User: The target is a BlaI/MecI/CopY family transcriptional regulator from a Dehalococcoidia bacterium.

Target sequence: MVARTKNPLQPLGELESAILDALWDAGDLATPEVHERVGVPRGLSYTTTLTVLQRLAAKGLAARRGGGRSHIYSAAMTREEYAGKRAGSLAAALVELGTSGVSAFIAEAGRLDPDMVKQLRAQLRSRR

Starting minibinder: SEELFAKALARAIGERLDEKSREKFMRHLREYADMAKTARQAILFIVLALLRAHEEKEEEEKQ

Modelled complex:
Amino acid sequence: MVARTKNPLQPLGELESAILDALWDAGDLATPEVHERVGVPRGLSYTTTLTVLQRLAAKGLAARRGGGRSHIYSAAMTREEYAGKRAGSLAAALVELGTSGVSAFIAEAGRLDPDMVKQLRAQLRSRR
Amino acid sequence: SEELFAKALARAIGERLDEKSREKFMRHLREYADMAKTARQAILFIVLALLRAHEEKEEEEKQ
């Protein structure tokens, strides 16, 4: 019995994201169709496209079906479900930080991007 | 997509708060609802609403 390991919370690479988008847009795609939509425009080999599809399946983000030599892939969850999983990780971290932690997070964001925080303060000030 | 993530984030935060904190969070979030023009700004306002809910709870506990 093989233990399943799944980490949908790690950031996706650009190619992984593009393939997942193609699956969401089309529903089901065979490997050659994924390659035509995503790999070929990027100048990638067919084998590279297949490797990334298999990686998405190993991560639980794509589902593979079909017998023989024709494999059909679909997204394992909807865009909404995937967004929810990503958002859940961040939400848990933010809630756990409490007042001081969230305040420090906003302060550090202001240090890295002062214009963003300045714009926020201006918007809040205009509401009086 | 970024808009989808922002909505999911607000929902996920609300689900993790106790009832009183969630009410405060949602009130602040509604107050900010029409201020964000980009998904990035919306995410920032969601985090700010959480901060304000925490601060308000702490003020009530001092009373």

Expert: All structures and binding changes discussed here are computed predictions, with no measurement to confirm them.

User: What does H to L at position 54, in the binder's third helix, do?

Expert: It is predicted to be beneficial, so this mutant becomes the incumbent. Both side chains rest against the target's G98 and T99. With the partners unchanged, the inference is that a nonpolar leucine suits this spot better than a polar ring that is costly to bury.

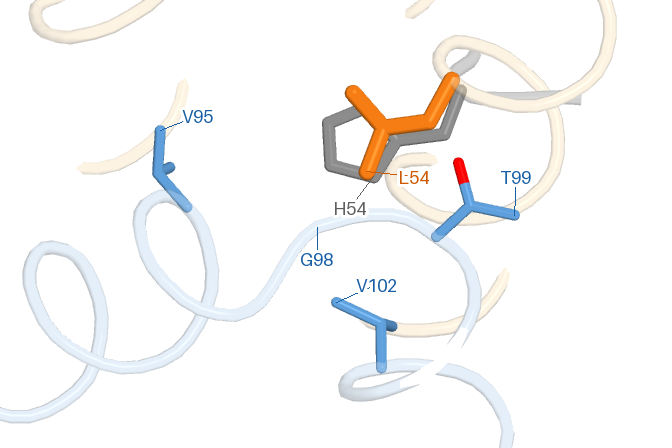
H to L at position 54 beside target G98 and T99, with the old side chain gray, the new one orange and target residues blue. These views use one predicted model apiece and draw its polar contacts as dashes; the description keeps to bonds found in a majority of the models.

User: Next, F to L at position 45, in the same helix?

Expert: This mutant is more likely to bind, by the model, and takes over as incumbent. Phenylalanine touches the target's L120, Q123 and L124, whereas leucine keeps only L120. The smaller side chain may let its neighbors settle: binder Q41 now meets L120, binder L44 trades target M116 for I106, and the backbone of binder A33 hydrogen-bonds to target R127.

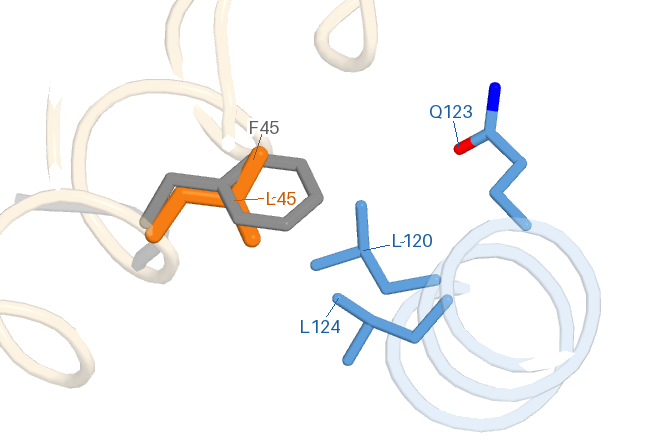
F to L at position 45, with target L120, Q123 and L124.

User: And S to T at position 21, in the second helix?

Expert: The prediction is neutral, and the incumbent stays. Neither residue makes lasting contact with the target.

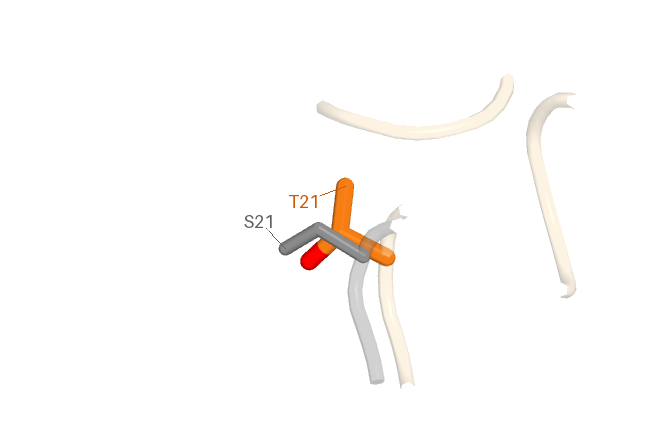
S to T at position 21, with no target residue near enough to draw.

User: What about D to L at position 34, in the loop after that helix?

Expert: It is predicted to be strongly deleterious and is dropped. Aspartate only grazes the target's R127, but with leucine the binder docks differently, placing position 34 against target W24, Y82, A83 and R86. An exposed greasy side chain may favor a competing arrangement.

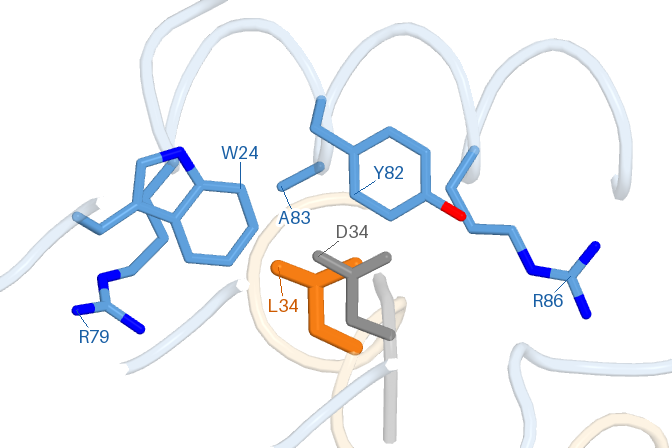
D to L at position 34, with the old binder overlaid on the new pose, near target W24, Y82, A83 and R86.

User: How do M to K at position 35 and A to P at position 39 fare together?

Expert: They are predicted to be harmless but no improvement, so neither is kept. Methionine lies against the target's Q123, L124 and R127. Lysine retains L124 and hydrogen-bonds to the backbone of target S126, while the binder's backbone bonds to Q123 and R127 disappear. Position 39 stays off the interface.

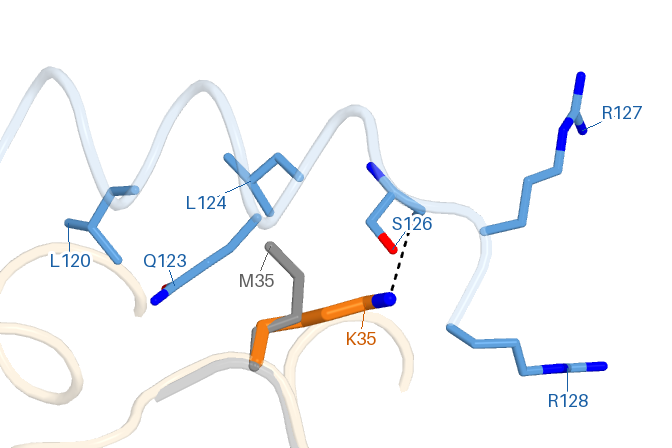
M to K at position 35, near target Q123, L124, S126 and R127.

User: Y to R at position 32, with E to R at position 58?

Expert: By the model, this mutant is less likely to bind, so the incumbent holds. Arginine 32 abandons the target's L124, which tyrosine covers. Arginine 58 still touches target T99 but lacks glutamate's hydrogen bond. New salt bridges, from binder D34 to target R127 and binder R40 to target D113, apparently fail to compensate. Either edit could be responsible.

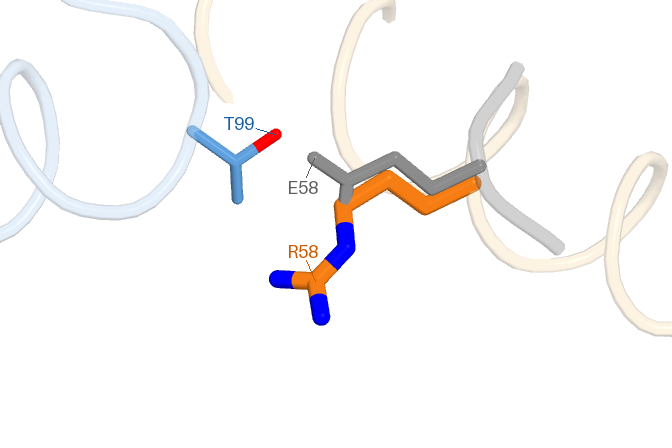
E to R at position 58, beside target T99.

User: D to G at position 34, with L to M at position 44?

Expert: The pair is predicted to be neutral and is left behind. Glycine, like aspartate, just brushes the target's R127. Methionine extends leucine's contacts with target I106 and L120 to A109 and M116, but binder L48 loses I106, which may offset the gain.

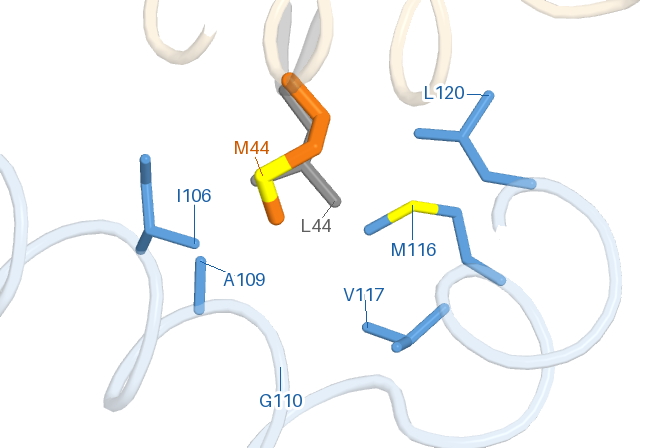
L to M at position 44, among target I106, A109, M116 and L120.

User: And D to G at position 34, with M to L at position 35?

Expert: Neutral again, the model predicts, so the incumbent remains. Glycine makes no steady contact, and leucine keeps the target's L124 and R127 while giving up Q123. The loop's hold on Q123 seems dispensable.

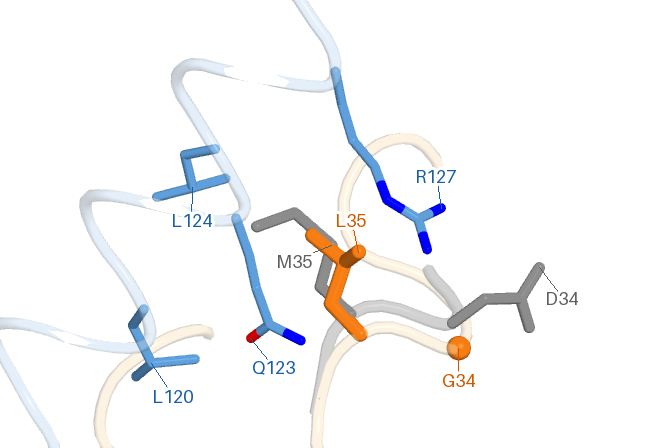
M to L at position 35 and D to G at position 34, near target Q123, L124 and R127.

User: What happens with L to A at position 45?

Expert: That edit is predicted to be harmful and is discarded. Alanine hardly reaches the target's L120. Binder L48 takes up contact with L120, but binder Q41 loses it, and the loop's backbone bonds to target Q123 and R127 go too. Since leucine also outperforms phenylalanine, a medium-sized side chain appears to fit best.

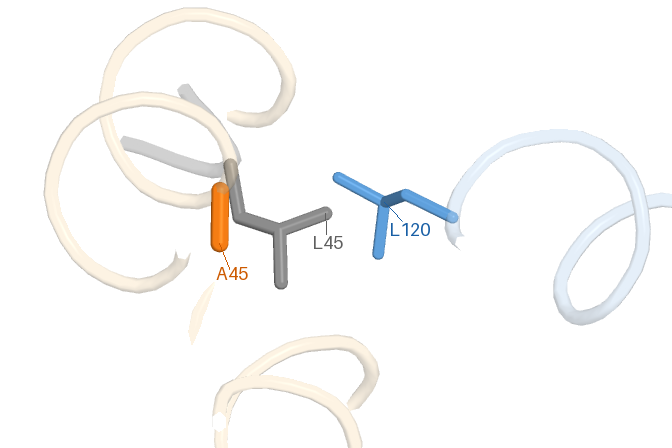
L to A at position 45, opposite target L120.

User: L to I at position 9, in the first helix?

Expert: The mutant is less likely to bind, by the model, so leucine stays. It contacts the target's A87, L90 and A91, while isoleucine misses A91. Binder F5 also loses L90, and binder L50 loses target V102. Branching close to the backbone probably fits this surface poorly.

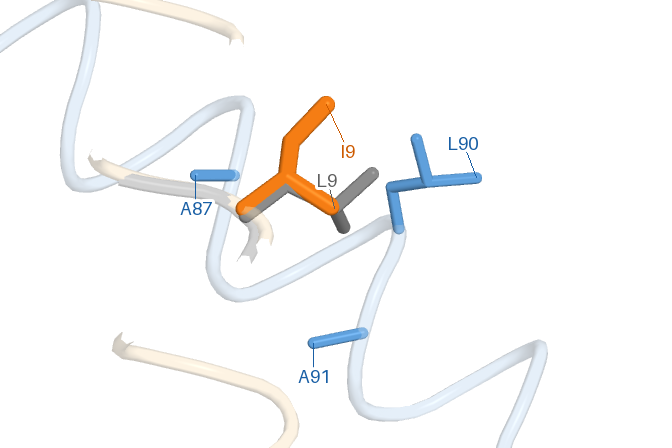
L to I at position 9, against target A87, L90 and A91.

User: How about L to F at position 44, with L to M at position 50?

Expert: Together they are predicted to be helpful, and both enter the incumbent. Phenylalanine keeps the target's I106 and L120 and adds A109, M116 and V117. Methionine keeps target L94 and V102 and adds V95, which binder L17 releases. Binder R40 also forms a salt bridge with target D113. Fuller coverage of two hydrophobic patches is a plausible cause, though the credit cannot be divided.

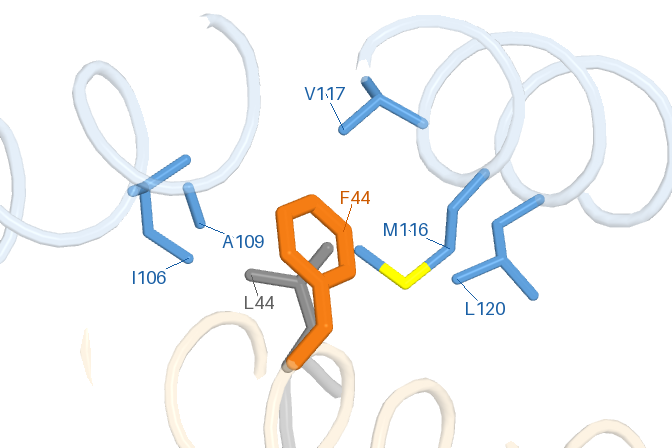
L to F at position 44, among target I106, A109, M116, V117 and L120.

User: R to K at position 52?

Expert: A neutral result is predicted, leaving the incumbent in place. Both side chains are positive, and neither steadily engages the target.

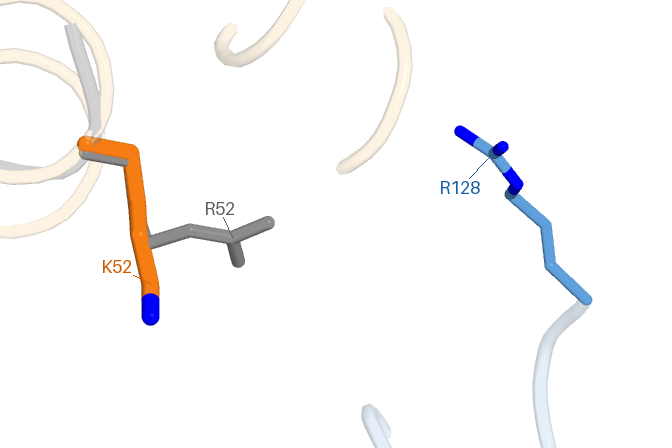
R to K at position 52, with target R128.

User: F to L at position 5, with M to I at position 50?

Expert: This mutant is far less likely to bind, by the model, and is set aside. Leucine 5 keeps the target's R86 and A87 and adds L90. Isoleucine 50 holds target L94 but loses V95 and V102, suggesting too short a reach. Losing the aromatic ring at position 5 could matter as well, and the pairing leaves that open.

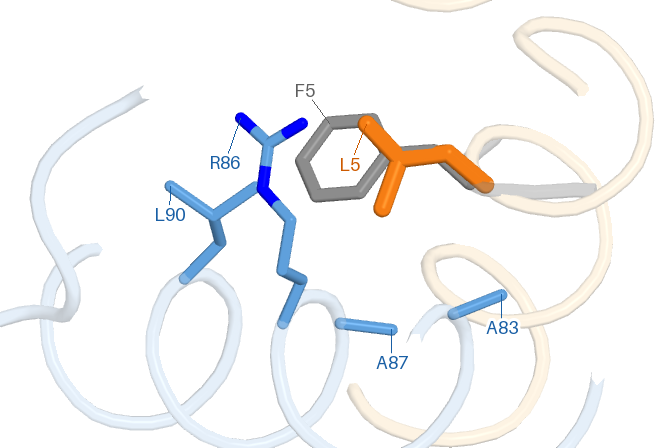
F to L at position 5, near target R86, A87 and L90.

User: What does R to E at position 40 do?

Expert: It is predicted to be harmless, without displacing the incumbent. The salt bridge to the target's D113 vanishes, and contact with target M116 dwindles. That bridge evidently contributes little, perhaps because water competes for the charges.

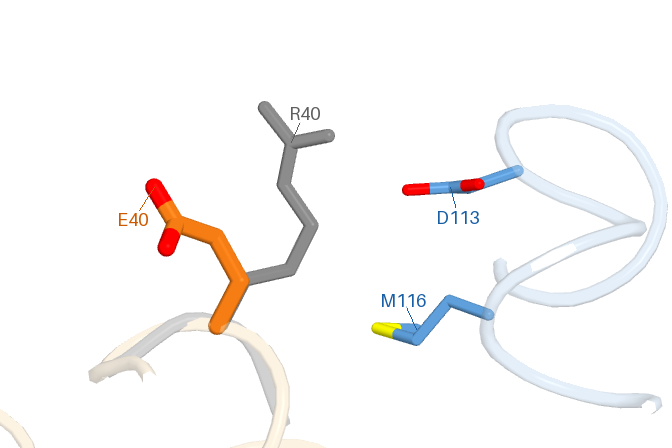
R to E at position 40, near target D113 and M116.

User: L to E at position 4, with R to E at position 16?

Expert: The combination is predicted to be deleterious, and neither edit is carried forward. Leucine 4 rests on the target's R79 and E80, while glutamate loses R79 and brings a negative charge close to E80. Position 16 keeps target A91 and A92 but swaps G88 for V95. Repulsion and a carboxylate on a nonpolar surface are both possible causes.

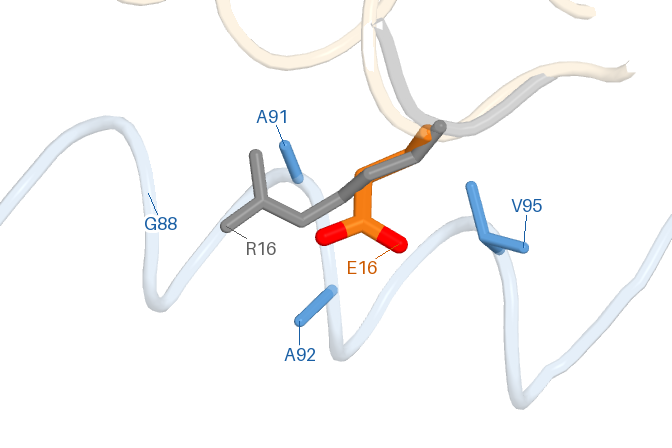
R to E at position 16, near target G88, A91, A92 and V95.

User: M to F at position 50?

Expert: The model predicts a neutral change, so methionine stays. Phenylalanine covers the same target residues, L94, V95 and V102. The patch seems to accept either shape when all of it is reached.

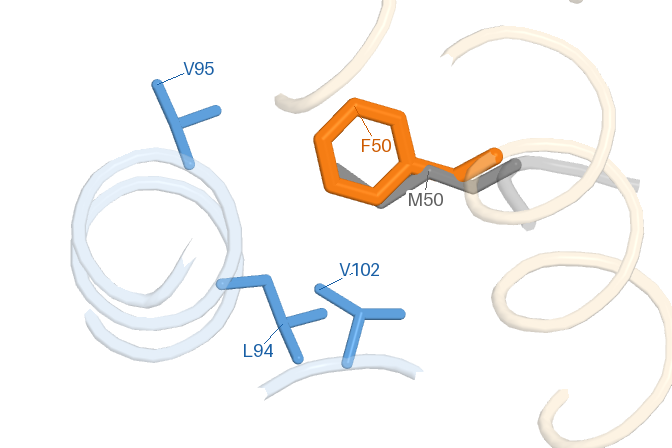
M to F at position 50, against target L94, V95 and V102.

User: F to Y at position 44?

Expert: This is predicted to be neutral too, and the incumbent is unchanged. Tyrosine preserves the contacts with target I106, A109, M116, V117 and L120, so the ring presumably does the work and the hydroxyl adds little.

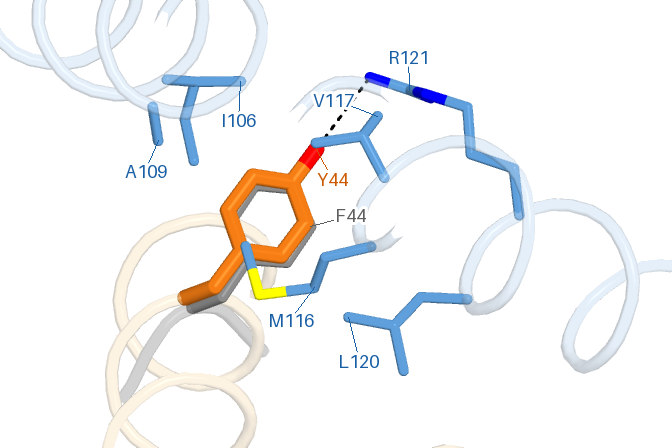
F to Y at position 44, among target I106, A109, M116, V117 and L120.

User: Which design comes out best, and what does this target want?

Expert: The best combines L to F at position 44, F to L at position 45, L to M at position 50 and H to L at position 54. By the model, it is far more likely to bind than the start, and its predicted interface is confident.

Final sequence: SEELFAKALARAIGERLDEKSREKFMRHLREYADMAKTARQAIFLIVLAMLRALEEKEEEEKQ

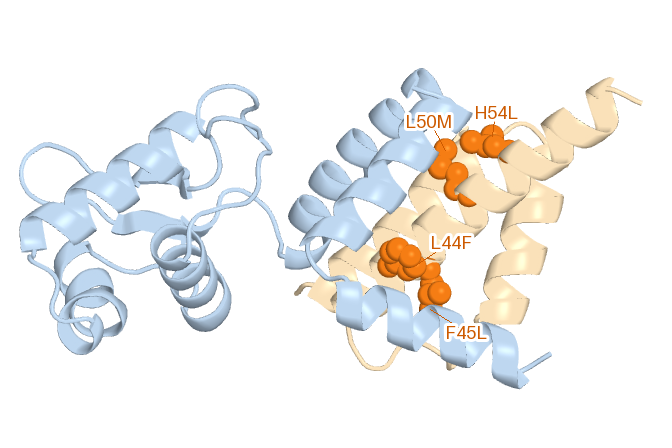
The final complex, with the target pale blue, the binder pale orange and side chains that differ from the start as orange spheres.

The predictions favor well-fitted hydrophobic side chains along the binder's third helix: an aromatic ring at 44 for the target's patch from I106 to L120, leucine at 45 against L120, methionine or phenylalanine at 50 across L94, V95 and V102, and leucine at 54 beside T99.

In the first helix, they favor leucine at 9 against target A87, L90 and A91. Binder L4, F5, R16, Y32 and E58 also line the interface and seem worth keeping, though each is altered only in a paired mutant. Positions 21, 35, 39, 40 and 52 tolerate the substitutions tried.

The predictions argue against leucine at 34, alanine at 45 and isoleucine at 9, and, less certainly, against isoleucine at 50 or a negative charge beside the target's E80.